# Designing a minibinder against a transposase

The target is a transposase, with this sequence: MQSETYRGYVLWGHAIREQSEIPERERYSASGTVTRSGKFVEASGILDVVDSESEAEQLGLEWARAWVDNHS

The starting design is a 90-residue minibinder: MSKKEIIKRLKKLINKLNEKDRKKAQSAFSKLTKDLAEAEKKYGEESEKTKKVEAQIPTFIADVYYLLKKNGFSTEEIAELFNKFLEMIQ

Backbone model:
């Protein structure tokens, strides 16, 4: 889970490791969350499934940033 | 509010979901709570391994928030659970 501050909000990028039938391939569900002053504002749900934990986190952060831009 | 109380309330909110979303969320929740209990027992509640499992709970709560909203339910309680859990694990 990665976070950053942006325009008075905190953006959260989430990576949820999926159960895979292919044990050698780690898959990650990406999602984002927006908080402000420690209070929940919004969440994306699952955005995509990717092969990298960091990629999933970045997708979540990108979603959260776009949400703030569209609602600020 | 304790971790166990948050998990208990979360379970009740999952039960409100439509059958498809509820079964999927219940399965994921059962696995997550099982993994947490096993890690706590094997490594202790304060271990790095247990804290890593615990950190998946806020992500799961955010998913349930989305499902409750999509199903047309109030999201105030689930949002409060997210905030309380996040405070607890820092």
């Amino acid at each position: 889970m990665q976070s950053e501050t942006y325009r008075g909000y905190v953006l959260w990028g989430h990576a949820i490791r999926e159960q895979s039938e292919i044990p050698e391939r780690e898959r990650y569900s990406a999602s984002g969350t927006v908080t402000r002053s420690g209070k929940f504002v919004e969440a994306s749900g699952i955005l995509d499934v990717v092969d990298s934990e960091s990629e999933a986190e970045q997708l979540g952060l990108e979603w959260a940033r776009a949400w703030v831009d569209n609602h600020s | 509010m304790s971790k166990k109380e948050i998990i208990k309330r979360l379970k009740k909110l999952i039960n409100k979901l439509n059958e498809k979303d509820r079964k999927k969320a219940q399965s994921a929740f059962s696995k997550l709570t099982k993994d947490l209990a096993e890690a706590e027992k094997k490594y202790g509640e304060e271990s790095e391994k247990t804290k890593k499992v615990e950190a998946q709970i806020p992500t799961f709560i955010a998913d349930v928030y989305y499902l409750l909203k999509k199903n047309g339910f109030s999201t105030e309680e689930i949002a409060e659970l997210f905030n309380k859990f996040l405070e607890m694990i820092q």

All the structures and binding effects described here are computed predictions, and none comes from a laboratory measurement.

## Helices 2, 3 and 4 around the target's M1 and W12

Is the P58L variant predicted to bind the target more tightly than the starting design?

Result: Yes, far more tightly. The starting design has no reliably modelled position on the target, whereas L58, in binder helix 3, rests against the target's M1. Proline tends to disrupt helices, so leucine may both steady helix 3 and offer methionine a hydrophobic partner. This variant becomes the template, the best design so far and the one that receives further edits.

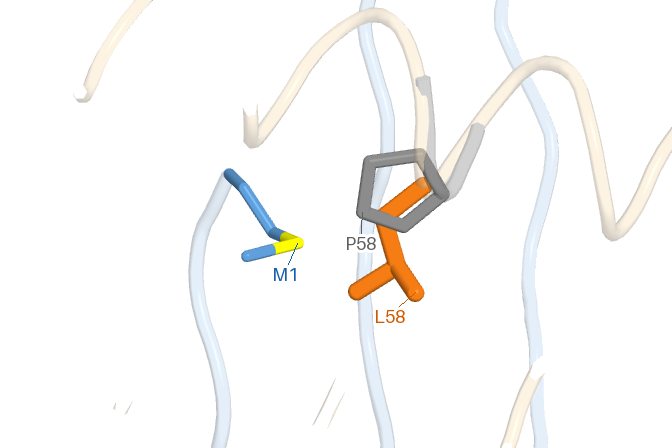
P58L beside the target's M1, with the old side chain in gray, the new one in orange and the target in blue. Dashes in these pictures mark polar contacts in a single prediction; the text follows the consensus of the predictions, so the two can differ.

What does K31W+L86F do to predicted binding?

Result: It leaves binding about the same. In helix 2, W31 leans on the target's Q19, which lysine only grazes. In helix 4, F86 keeps leucine's contact with target W12 and adds G38. However, binder A55 and L58 lose touch with target M1, so gains and losses may cancel. Neither edit is kept.

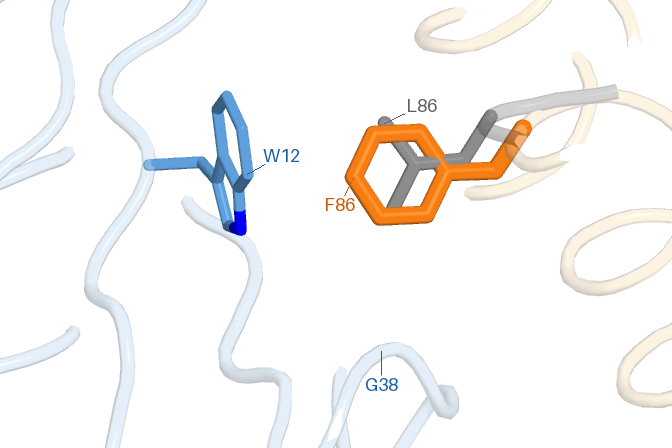
L86F with the target's W12 and G38.

Briefly, how does A55E affect modelled binding?

Result: It improves it. Both alanine and glutamate at this helix 3 position lie against the target's M1, so the contacts alone do not explain the gain. One possibility is that a longer, negatively charged side chain suits the target's amino terminus. A55E joins the template.

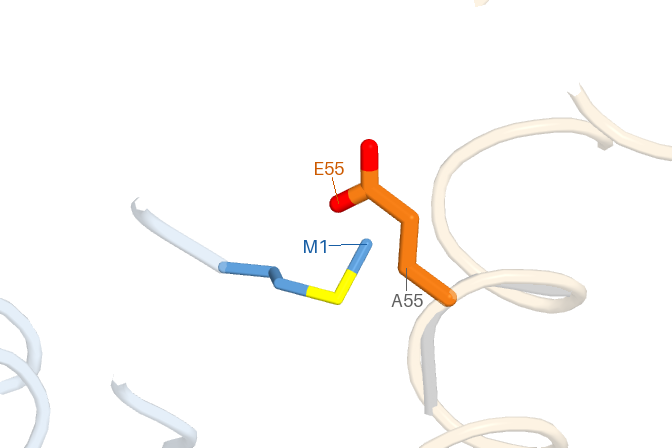
A55E with the target's M1.

## The target's strands at F40 and I16

How should the N83W variant rank against the template in predicted binding?

Result: Far below it. N83, in helix 4, sits against the target's K39 and hydrogen bonds to the backbone of F40. Tryptophan gives up both for a contact with G38. Binder Y65 also loses its hydrogen bond to target E42, and binder F82 its contact with T35, although E55 gains a bond to the M1 backbone. The large ring probably fits poorly and displaces its neighbours. N83 stays.

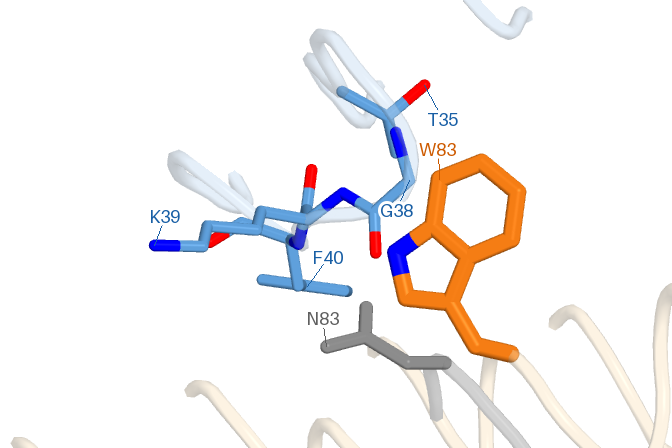
N83W with the target's T35, G38, K39 and F40.

Is the A28K variant expected to bind more tightly than the template?

Result: Yes, more tightly. A28, in helix 2, makes no lasting contact, while lysine reaches the target's I16. Binder Q56 also settles against I16 and hydrogen bonds to the backbone of target A15. Lysine's long hydrocarbon stem can cover a hydrophobic side chain, which may account for some of the benefit. A28K is carried forward.

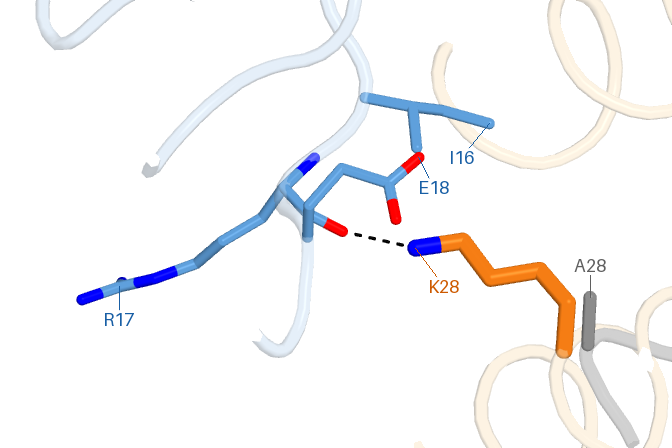
A28K with the target's I16, R17 and E18.

What does Q56M do to computed binding?

Result: It leaves binding essentially unchanged. Methionine cannot make the hydrogen bond that Q56, in helix 3, forms with the target's A15 backbone, and it only brushes I16. This suggests that glutamine's contacts contribute little by themselves. The template keeps Q56.

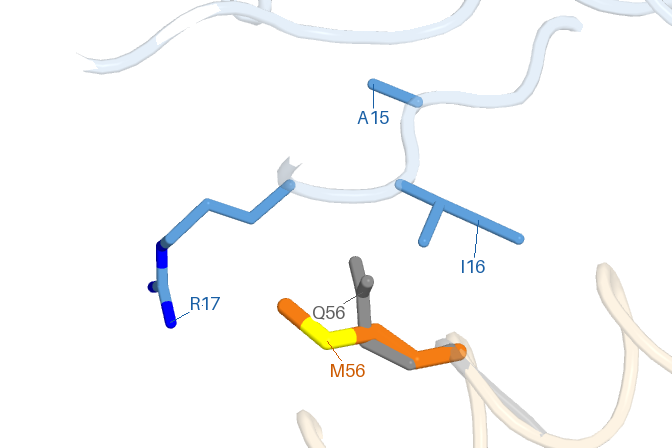
Q56M with the target's A15, I16 and R17.

In short, what is the predicted effect of F82W on binding?

Result: It impairs it. F82, in helix 4, nestles against the target's T35 and F40. Tryptophan keeps these partners and adds W12 and T33, while binder Q56 slips off target I16. Touching more of the target need not mean fitting it better, and the larger ring may shift the binder. The edit is dropped.

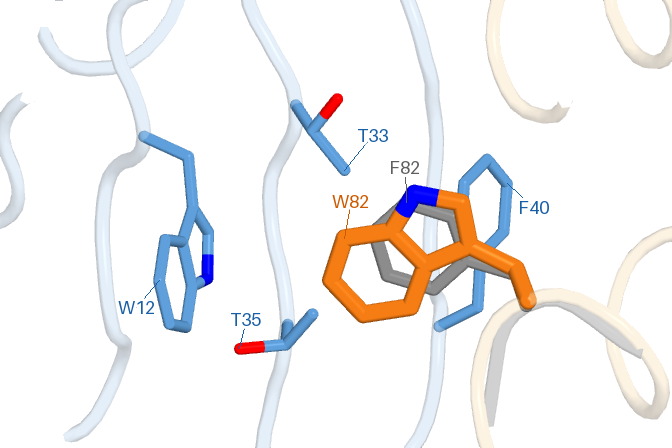
F82W with the target's W12, T33, T35 and F40.

Where does the N83D variant stand against the template in modelled binding?

Result: Level with it. Aspartate has nearly the shape of asparagine, and it preserves both the contact with target K39 and the hydrogen bond to the F40 backbone. The added charge brings no evident benefit despite the nearby lysine. Binder Q56 loses its contacts with target A15 and I16. The template is unchanged.

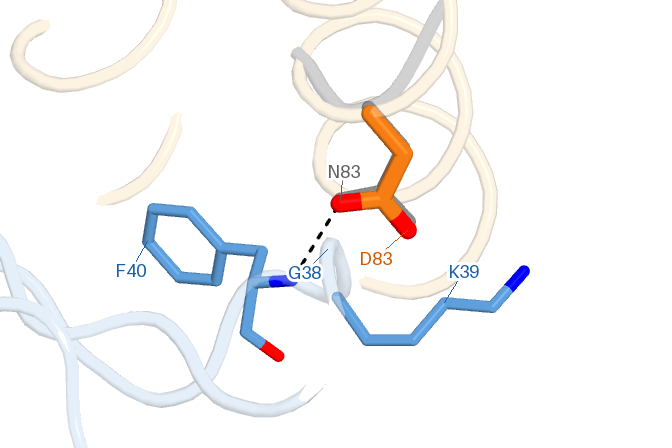
N83D with the target's G38, K39 and F40.

Is the F60Y+Y65F variant predicted to bind more tightly than the template?

Result: No, less tightly. Both edits lie in helix 3. Position 60 skims the target's I16 with either ring. F65 still meets target F40 but lacks the hydroxyl that bonds to E42. Binder Q56 also loses its bond to target A15, and T59 its contact with I16. The missing hydroxyl is a plausible cause, but the edits are not tested separately. Neither is kept.

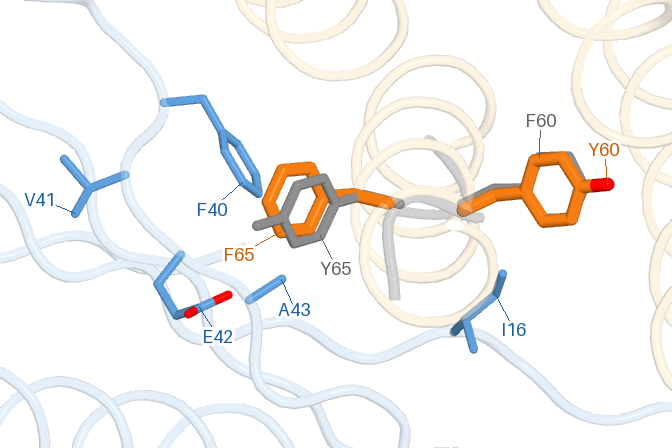
F60Y+Y65F with the target's I16, F40, V41, E42 and A43.

What is K24E+N83D expected to do to binding?

Result: It leaves binding much as it is. Position 24, in helix 2, has no stable contact with the target whichever charge it carries. D83 again reproduces asparagine's interactions with target K39 and F40, and the bond from binder Q56 to target A15 again disappears without apparent cost. The template takes neither edit.

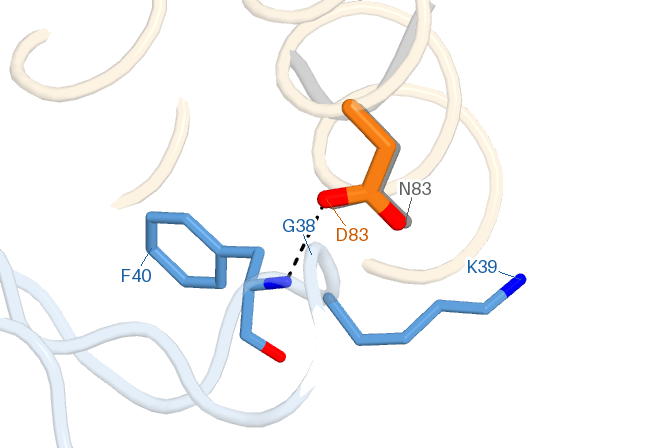
N83D alongside target residues G38, K39 and F40.

## The target's sheet from H14 to I46

Briefly, what does T59A+F60Q mean for predicted binding?

Result: It improves it. In helix 3, A59 gives up threonine's hydrogen bond to the target's H14 but remains against H14 and I16. Q60, like phenylalanine, hardly reaches I16. Binder D63 gains a contact with target I46, while Q56 loses its bond to A15. Smaller side chains may let the helix sit more snugly on the sheet, though neither edit can take the credit alone. Both enter the template.

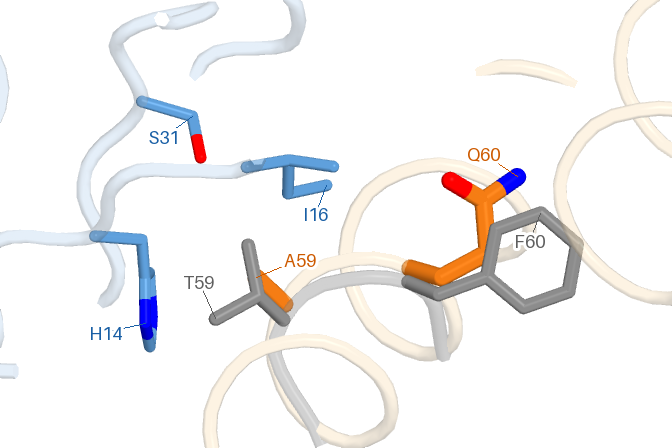
T59A+F60Q with the target's H14, I16 and S31.

How should the K28W+A62W variant rank against the template in computed binding?

Result: Far below it. The binder can no longer be placed on the target with confidence. In the current template, K28 forms a salt bridge with target E18, and A62, in helix 3, lightly touches T33, F40 and A43. Tryptophan at 28 cannot supply that charge, and at 62 it probably needs more room than there is. Either edit could be responsible, and both are discarded.

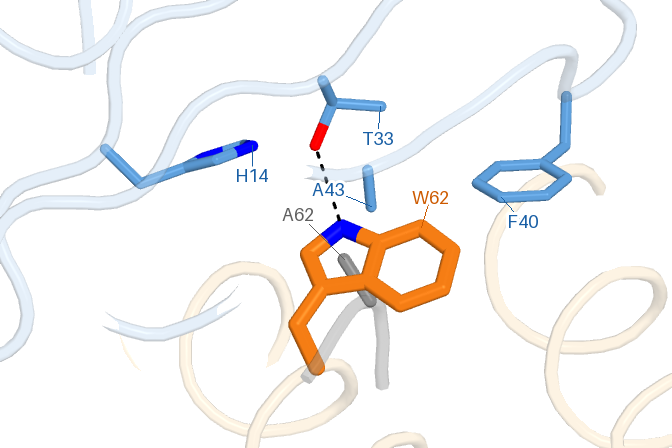
A62W with the target's H14, T33, F40 and A43.

Is the N83Q variant modelled to bind more tightly than the template?

Result: No, about as tightly. Glutamine retains the contact with target K39 and the hydrogen bond to the F40 backbone, and also leans against F40. The site seems to tolerate a little extra length provided that a polar group still reaches the backbone. N83 remains.

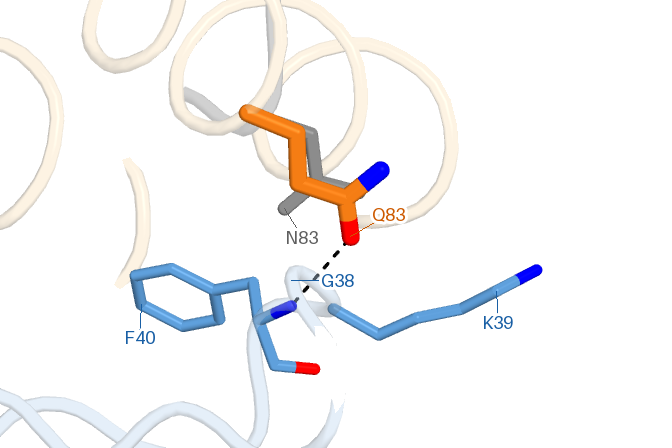
N83Q with the target's G38, K39 and F40.

What does Y66D do to predicted binding?

Result: It makes no appreciable difference. Y66, in helix 3, lies across the target's loop residues S44 and G45, whereas aspartate touches only G45. That such a different side chain does equally well suggests the ring is dispensable. The template keeps Y66.

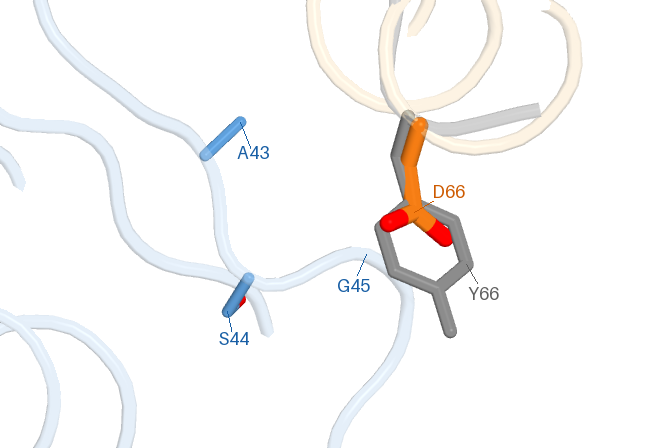
Y66D with the target's A43, S44 and G45.

In brief, how does K28A+A59T affect expected binding?

Result: It impairs it greatly. Both edits restore starting residues. A28 loses the salt bridge to target E18 and finds no other partner. T59 regains its hydrogen bond to target H14, but binder D63 parts from I46. The restored bond evidently cannot offset the losses, although each edit's share is unknown. K28 and A59 stay.

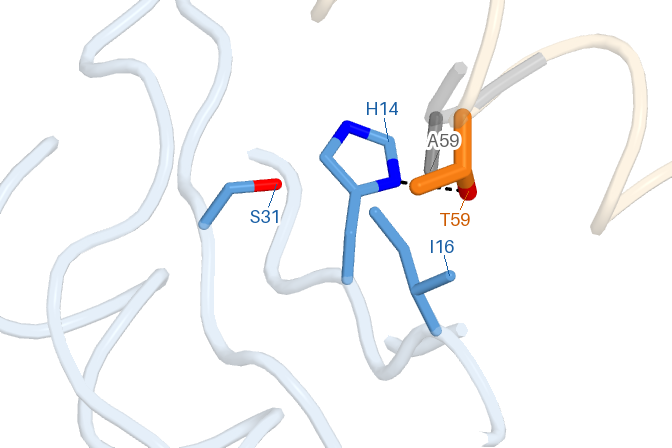
A59T with the target's H14, I16 and S31.

## Aromatic, polar and charged contacts on helices 3 and 4

Where does the F82H variant rank against the template in predicted binding?

Result: Level with it. In this template, F82 contacts the target's T33 and F40. Histidine holds on to F40 alone, and binder Q56 recovers its bond to the target's A15 backbone. Taken with F82W, this suggests that position 82 accepts a smaller ring more readily than a larger one. F82 is retained.

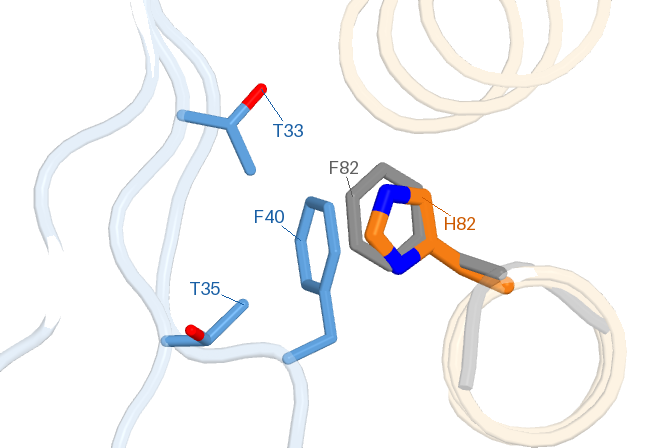
F82H with the target's T33, T35 and F40.

Is the Q56S variant expected to bind more tightly than the template?

Result: No, about as tightly. Q56 now rests on target I16 and hydrogen bonds to the R17 backbone. The shorter serine only grazes A15 and I16, and binder D63 loses target I46. As with methionine, glutamine's contacts appear expendable, and the I46 contact may be too. The edit is not adopted.

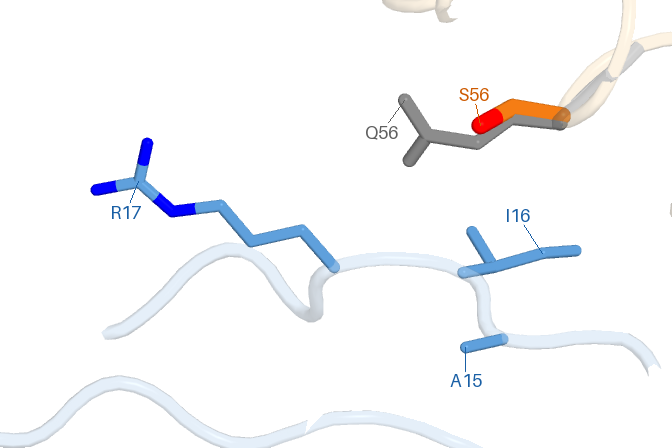
Q56S with the target's A15, I16 and R17.

What does K52R+K69I do to modelled binding?

Result: It impairs binding. Both positions are in helix 3. R52 preserves lysine's salt bridge with the target's E53, but I69 loses the bridge to E42 and makes no lasting contact. Binder Y65 gains a hydrogen bond to E42 and a contact with A43. The lost charge pair is the likelier cause, though no variant isolates it. Both lysines stay.

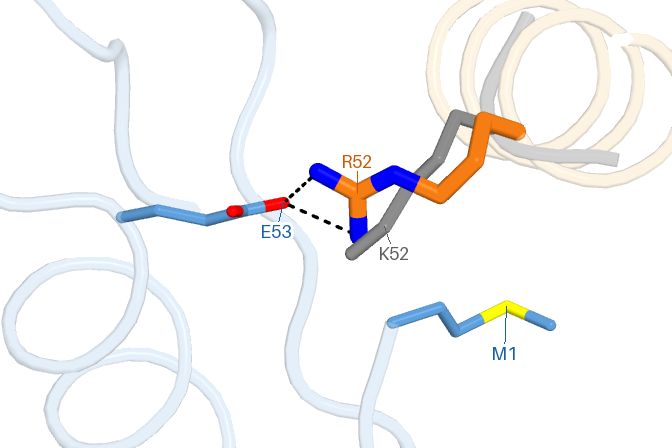
K52R with the target's M1 and E53.

## What the interface asks of a binder

The best design overall carries A28K+A55E+P58L+T59A+F60Q. It is predicted to bind far better than the start, with a confidently modelled interface.

Its sequence is: MSKKEIIKRLKKLINKLNEKDRKKAQSKFSKLTKDLAEAEKKYGEESEKTKKVEEQILAQIADVYYLLKKNGFSTEEIAELFNKFLEMIQ

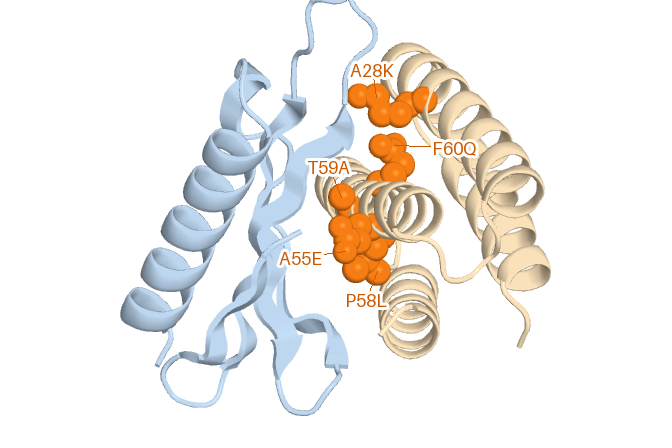
The whole final complex, with the target in pale blue, the binder in pale orange and side chains that differ from the start as orange spheres.

The predictions favor an unbroken helix 3 carrying much of the interface, with hydrophobic L58 and acidic E55 at the target's M1. On helix 2, they favor a long, positive side chain at 28, near target I16 and E18. Each of these choices is supported by a single-edit variant. Paired edits point, less firmly, to small residues at 59 and 62, glutamine at 60, and Y65 and positive K69 facing target F40 and E42.

On helix 4, the predictions favor a moderately sized ring at 82 against target F40, and a polar residue at 83 that can bond to its backbone, whether asparagine, aspartate or glutamine. Binder positions 24, 56 and 66 appear more permissive.

The predictions argue against proline at 58 and tryptophan at 82 or 83, and probably against bulk at 62 or losing the lysines that pair with the target's E18 and E42.